Substitutions in a nanobody against a Polynucleobacter DUF2789 protein

The target is a DUF2789 domain-containing protein from Polynucleobacter, and the sequence used here may be a single domain of it.

Target sequence: MSMNNRTLEELFEQLGLSSQKIHMERYIERHQLKPGSNLPDAIYWAPDQKAFLIEAKAQDSEWSEVVDQLANLLIQK

Starting nanobody sequence: DVQLVESGGGLVQPGGSLRLSCAASGFTSSIHMMGWFRQAPGKEREFIGAINLKNDNTFYAVSVKGRFTISRDNSKNTLYLQMNSLRPEDTAVYYCAARDLPDGGDEKYDYWGQGTLVTVSS

Here is the predicted structure of the unmutated complex.
């Protein structure tokens, strides 16, 4: 398994959110990211969540792929 | 009932160090994050850092990274903020805060202490 393939469940746990599938689905349904906007700048993040997301988006971060996945899920609904 | 009580604030010279404590009580298992904030007169409240209570991972604002460290005691009833290399701009009231695991609601810190004043002055 690639060391850079963090899961969405692990990301939710890092953000201090429930990683149960139905809770993650509900979170994604209830939160919107405008196309082209910067994920850490969305208004619904707590300050600790924003701080983590800024670091997690850095190039070569083990989280960068799953953070992009989350951003896409928040846009596409 | 959740209660947070800060202590350890005071007057310190620039370049000095100070450790703040936050005594926590009444926590439920749903509380997943504790953090430190500060507010200088006339400014908005500023996030300093937080610790994830499930895995002890810490998160810091850029303004304090490398100078401040968050930790907790073995009982996990007390949160600490170690502040090193203090500067006059670190002068503020420092608050301990906590947030729940949401069940689909807002991701906000709902529990706050009364604050403790830190003054950095020569």
């Amino acid at each position: 398994m690639s060391m850079n393939n963090r899961t969405l469940e692990e990301l939710f746990e890092q953000l201090g959110l429930s990683s149960q599938k139905i809770h993650m689905e509900r979170y994604i349904e209830r939160h919107q990211l405008k196309p082209g906007s910067n994920l850490p700048d969305a208004i619904y993040w707590a300050p600790d969540q924003k701080a983590f997301l800024i670091e997690a988006k850095a190039q070569d971060s083990e989280w960068s792929e799953v953070v992009d996945q989350l951003a896409n899920l928040l846009i596409q609904k | 009932d959740v209660q947070l009580v800060e202590s350890g604030g005071g007057l310190v010279q620039p370049g000095g160090s100070l450790r703040l404590s936050c005594a926590a009580s009444g926590f439920t298992s749903s509380i997943h994050m504790m953090g430190w904030f500060r507010q200088a007169p006339g400014k908005e409240r500023e996030f300093i850092g937080a610790i994830n209570l499930k895995n002890d991972n810490t998160f810091y604002a850029v303004s304090v990274k490398g100078r401040f460290t968050i930790s907790r005691d073995n009982s996990k009833n007390t949160l600490y903020l170690q502040m090193n290399s203090l500067r006059p701009e670190d002068t503020a009231v420092y608050y301990c805060a906590a947030r729940d695991l949401p069940d689909g609601g807002d991701e906000k810190y709902d529990y706050w202490g009364q604050g403790t004043l830190v003054t950095v002055s020569s």

The site on the target combines helices and loops. It includes the stretch from E13 to S18, the residues Y27, R30 and H31, and much of the segment from Y44 to E55. The binder is a nanobody (VHH) of 122 residues, numbered sequentially rather than by an antibody scheme. All structures and binding outcomes here are computed, and none comes from an experiment.

Each variant makes one substitution in the running best and is compared with it. The first running best is the starting design, which cannot be placed on the target with confidence.

1. Binding is evaluated for D103N, in CDR3, which is predicted neither to help nor to hurt. The substitution removes a negative charge while keeping the shape of the side chain. The binder has no reliable placement before or after, so contacts offer no explanation, and D103 stays.

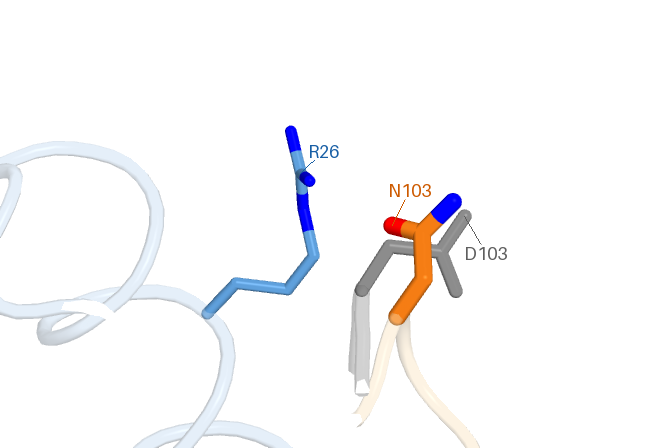
D103N near target R26, with the old side chain in gray, the new one in orange and the target in blue. The close-ups each come from a single predicted structure, whose polar contacts are dashed; a bond that most other predictions lack is treated as absent in the text.

2. When introduced into this binder, G104D has no appreciable effect on predicted binding. The CDR3 glycine has no assignable contacts, whereas the aspartate is modelled in a salt bridge with target R30. The charge pair may only just repay the cost of shedding water and losing glycine's flexibility. G104 is kept.

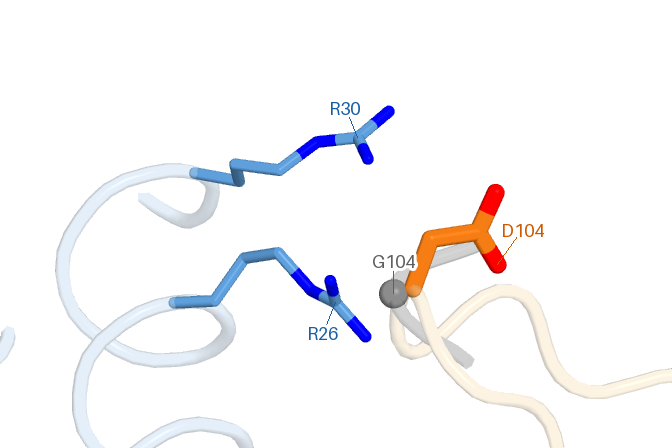
G104D with target R26 and R30.

3. The predicted outcome for N52D, set against the running best, is a loss. This CDR2 substitution turns an amide, which can donate hydrogen bonds, into a charged group that can only accept them. That difference may matter, but neither design has a dependable pose to show it. N52 stays.

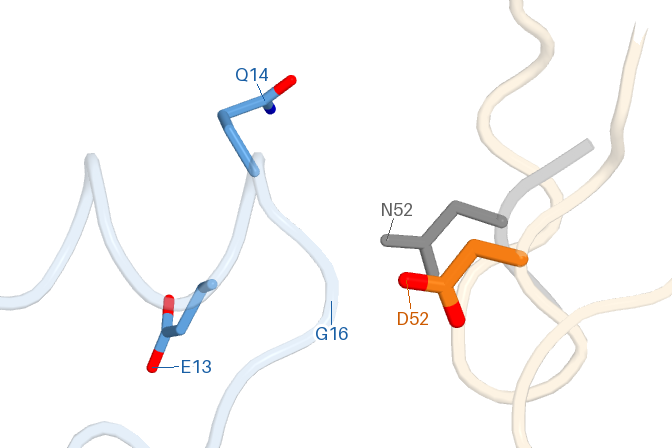
N52D with target E13, Q14 and G16.

4. R99Y, in CDR3, hurts computed binding. A flexible, positively charged side chain gives way to a neutral aromatic ring, which may be a poorer partner for an acidic target. Both poses are too uncertain to confirm this, and R99 is retained.

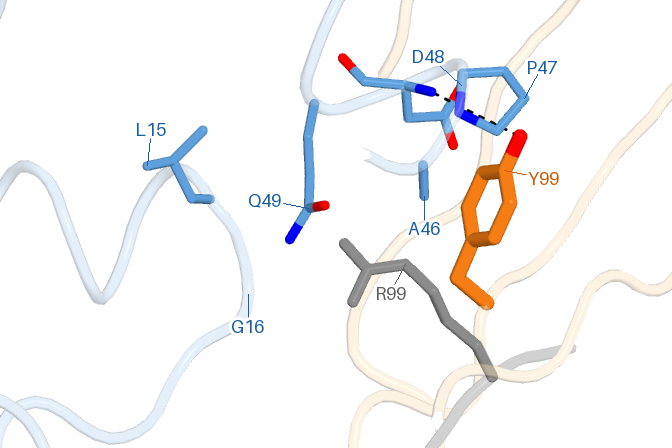
R99Y with target L15, G16 and A46 through Q49.

5. Introducing E107R leaves predicted binding about where it was. The charge at this CDR3 position is reversed, yet the binder still finds no definite placement. Charge alone therefore seems not to be the limitation here. The running best is unchanged.

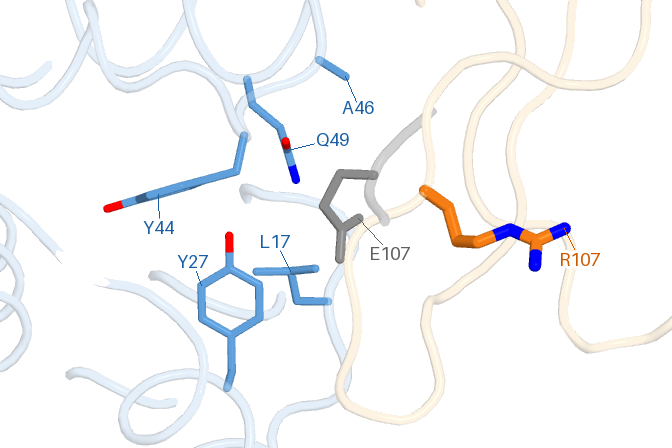
E107R with target L17, Y27, Y44, A46 and Q49.

6. For M33R, in CDR1, the computed result is a loss. No contacts can be trusted for either residue, although one possibility is that the position prefers a nonpolar side chain to a charged one. The starting design remains the running best.

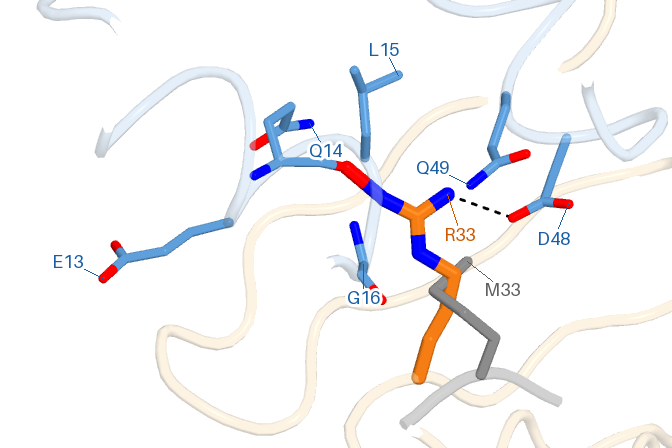
M33R with target E13 through G16, D48 and Q49.

7. Binding is evaluated for E107N, which is predicted to help. With glutamate the pose is uncertain, but with asparagine it is defined. Binder N107 hydrogen-bonds to target Y27 and Q49 and to the backbone of target Y44, and it also rests against Q49. A short, neutral amide that both donates and accepts hydrogen bonds probably fits this polar cluster better than the longer, charged glutamate or arginine. E107N is carried forward.

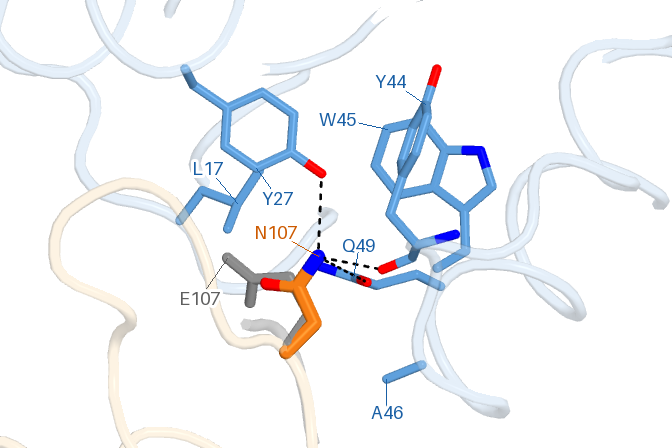
E107N with target L17, Y27, Y44, W45, A46 and Q49.

8. When introduced into CDR2, N55T improves modelled binding. The asparagine hydrogen-bonds to target Q14, and the threonine keeps a hydrogen bond to that residue while also packing against it. Threonine carries a hydroxyl and a methyl group side by side, so the gain plausibly comes from adding close contact without giving up the polar one. N55T joins E107N in the running best.

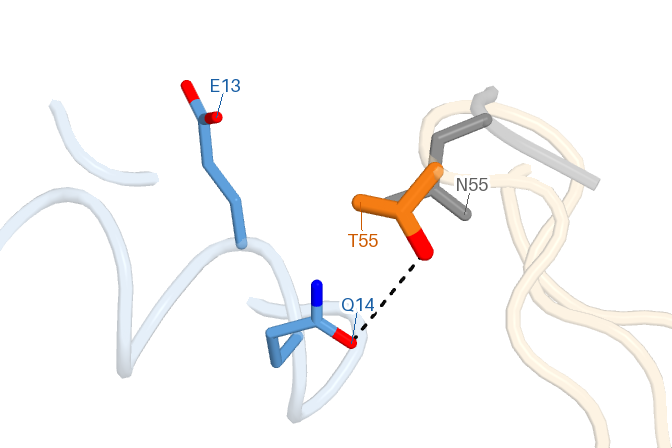
N55T with target E13 and Q14.

9. The predicted outcome for G105L, in CDR3, is a loss. The glycine makes only light contact with target H31, whereas the leucine lies against target R26, Y27 and R30. Elsewhere, however, binder T55 loses its hydrogen bond to target Q14, and binder R99 loses its packing against target A46. Making room for leucine appears to disturb contacts worth more than those it adds, and G105 stays.

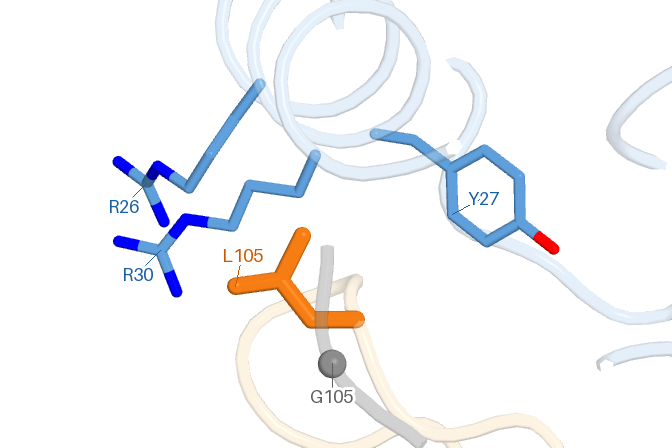
G105L with target R26, Y27 and R30.

10. M33I helps predicted binding. The methionine packs against target D48, while the isoleucine touches both D48 and G16. Because glycine has no side chain, target G16 leaves its backbone open to close approach, and a compact, branched nonpolar residue probably fills the adjoining space well. The running best now carries M33I/N55T/E107N.

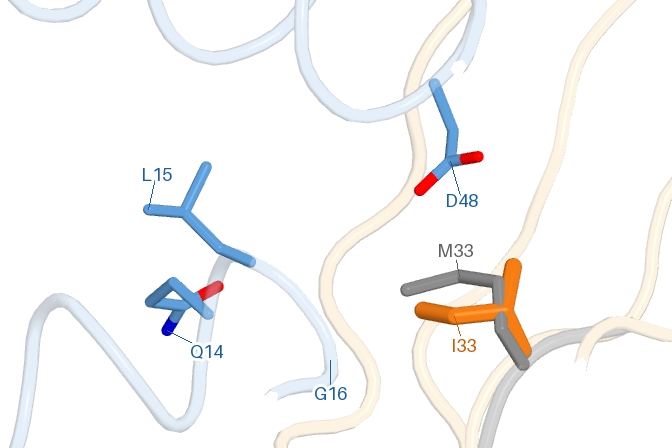
M33I with target Q14, L15, G16 and D48.

11. Placed in CDR3, P102G has essentially no effect on computed binding. The proline rests on target L17, whereas the glycine forms main-chain hydrogen bonds with the backbone of target G16 and S18. Target G16 also gains a backbone hydrogen bond from binder R99 and packing from binder L101. In exchange, binder G105 and N107 lose their hydrogen bonds to target H31 and Y27, respectively. The changes seem to cancel, and P102 is kept.

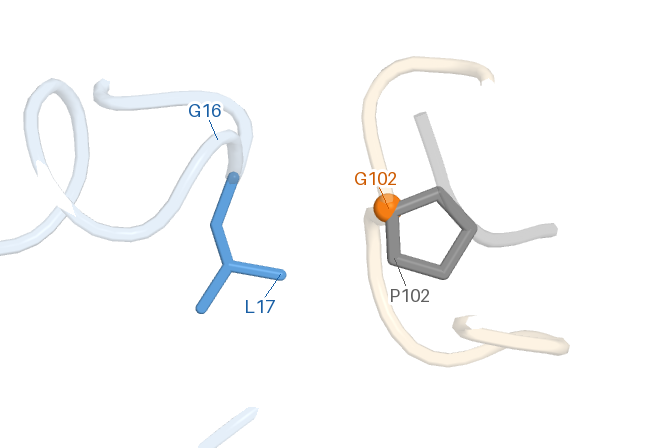
P102G with target G16 and L17.

12. Compared with the running best, I33Y gives a large predicted loss. The isoleucine sits against target G16 and D48, but with tyrosine the binder no longer has a credible pose. The likely reason is that a large, rigid ring cannot fit so close to the target backbone. I33 stays.

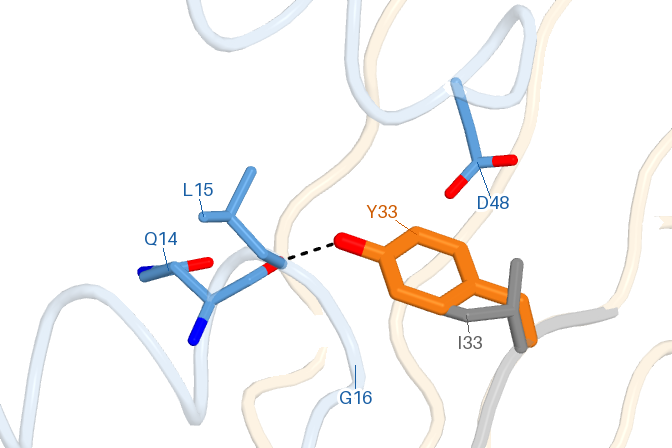
I33Y with target Q14, L15, G16 and D48.

13. Binding is evaluated for Y109N, in CDR3, which is predicted to hurt it severely. The tyrosine packs against target P47 and hydrogen-bonds to target D48, while the asparagine holds no consistent contact. The binder also shifts, so that its I33 trades target D48 for Q14, its F37 trades target P47 for D48, and its F47 trades target P47 for A51. This suggests that the tyrosine's ring and reach help keep the whole interface in register. Y109 is retained.

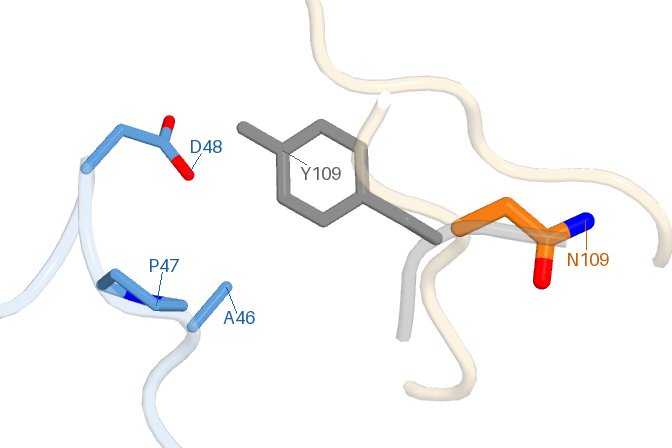
Y109N with target A46, P47 and D48.

14. When introduced into this binder, P102L leaves predicted binding much the same. Proline's packing against target L17 gives way to a glancing contact with target H23. Binder N107 gains packing against target W45 but loses its hydrogen bond to target Q49, and binder G105 loses its backbone hydrogen bond to target H31. Taken with P102G, the result points to a tolerant position in a loop that can adjust. P102 stays.

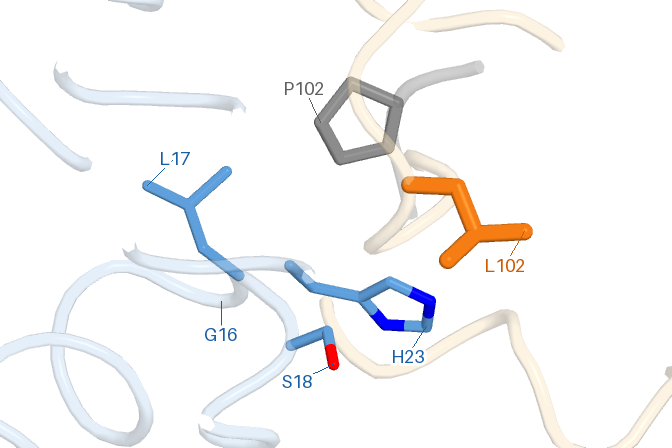
P102L with target G16, L17, S18 and H23.

15. The computed outcome for I33R is a large loss. The fit of isoleucine against target G16 and D48 is replaced by an uncertain placement of the whole binder. Although target D48 could in principle pair with arginine, the space probably cannot hold so long and charged a side chain, in agreement with M33R. I33 is kept.

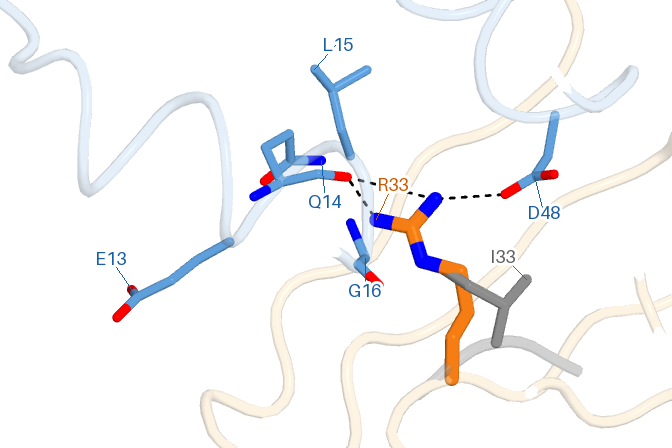
I33R with target E13 through G16 and D48.

16. N107L greatly hurts predicted binding. The asparagine's hydrogen bonds to target Y27, Q49 and the Y44 backbone disappear, and the leucine only grazes target Y44, A46 and Q49. The two side chains are similar in shape, so the loss most likely reflects the missing amide. N107 stays.

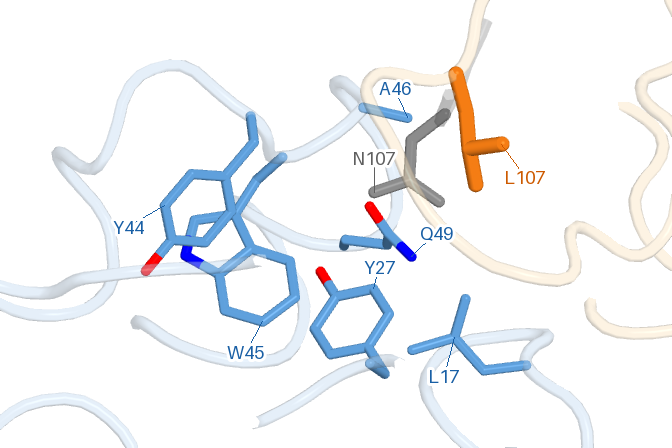
N107L with target L17, Y27, Y44, W45, A46 and Q49.

The best design overall is variant 10, M33I/N55T/E107N. It is predicted to bind far better than the starting design, and its interface is modelled with moderate confidence.

Final nanobody sequence: DVQLVESGGGLVQPGGSLRLSCAASGFTSSIHIMGWFRQAPGKEREFIGAINLKTDNTFYAVSVKGRFTISRDNSKNTLYLQMNSLRPEDTAVYYCAARDLPDGGDNKYDYWGQGTLVTVSS

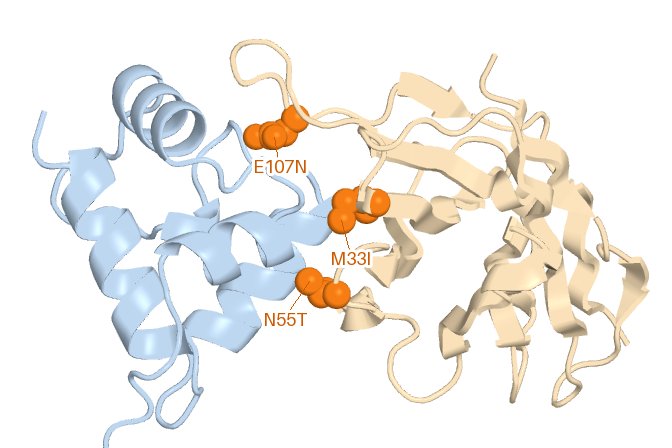
The whole final complex, with the target in pale blue, the binder in pale orange and the side chains of M33I/N55T/E107N as orange spheres.

Against this target, the predictions favor a binder that surrounds target P47, D48 and Q49, and the evidence is strongest at three binder positions. Position 33 does best with a compact nonpolar side chain, isoleucine, against target G16 and D48. Position 107 favors a short amide that bonds to target Y27, Q49 and the Y44 backbone. Position 109 favors tyrosine, which covers target P47 and bonds to D48.

Around this core, binder R99 forms a salt bridge with target D48. In CDR2, the predictions favor a neutral N52 beside the backbone of target E13 and Q14, and a threonine at 55 that both packs against and bonds to target Q14. The model also places binder F37 and F47 on target P47, binder N57 at target Q14, binder F59 on target F52 and binder K65 in a salt bridge with target E55, although no variant tests these positions.

The substitutions to avoid, by these predictions, are arginine or tyrosine at binder position 33, aspartate at 52, tyrosine at 99, leucine at 105 or 107, and asparagine at 109. Binder positions 102 to 104 tolerate the substitutions tried, but even new hydrogen bonds or a salt bridge there bring no computed gain.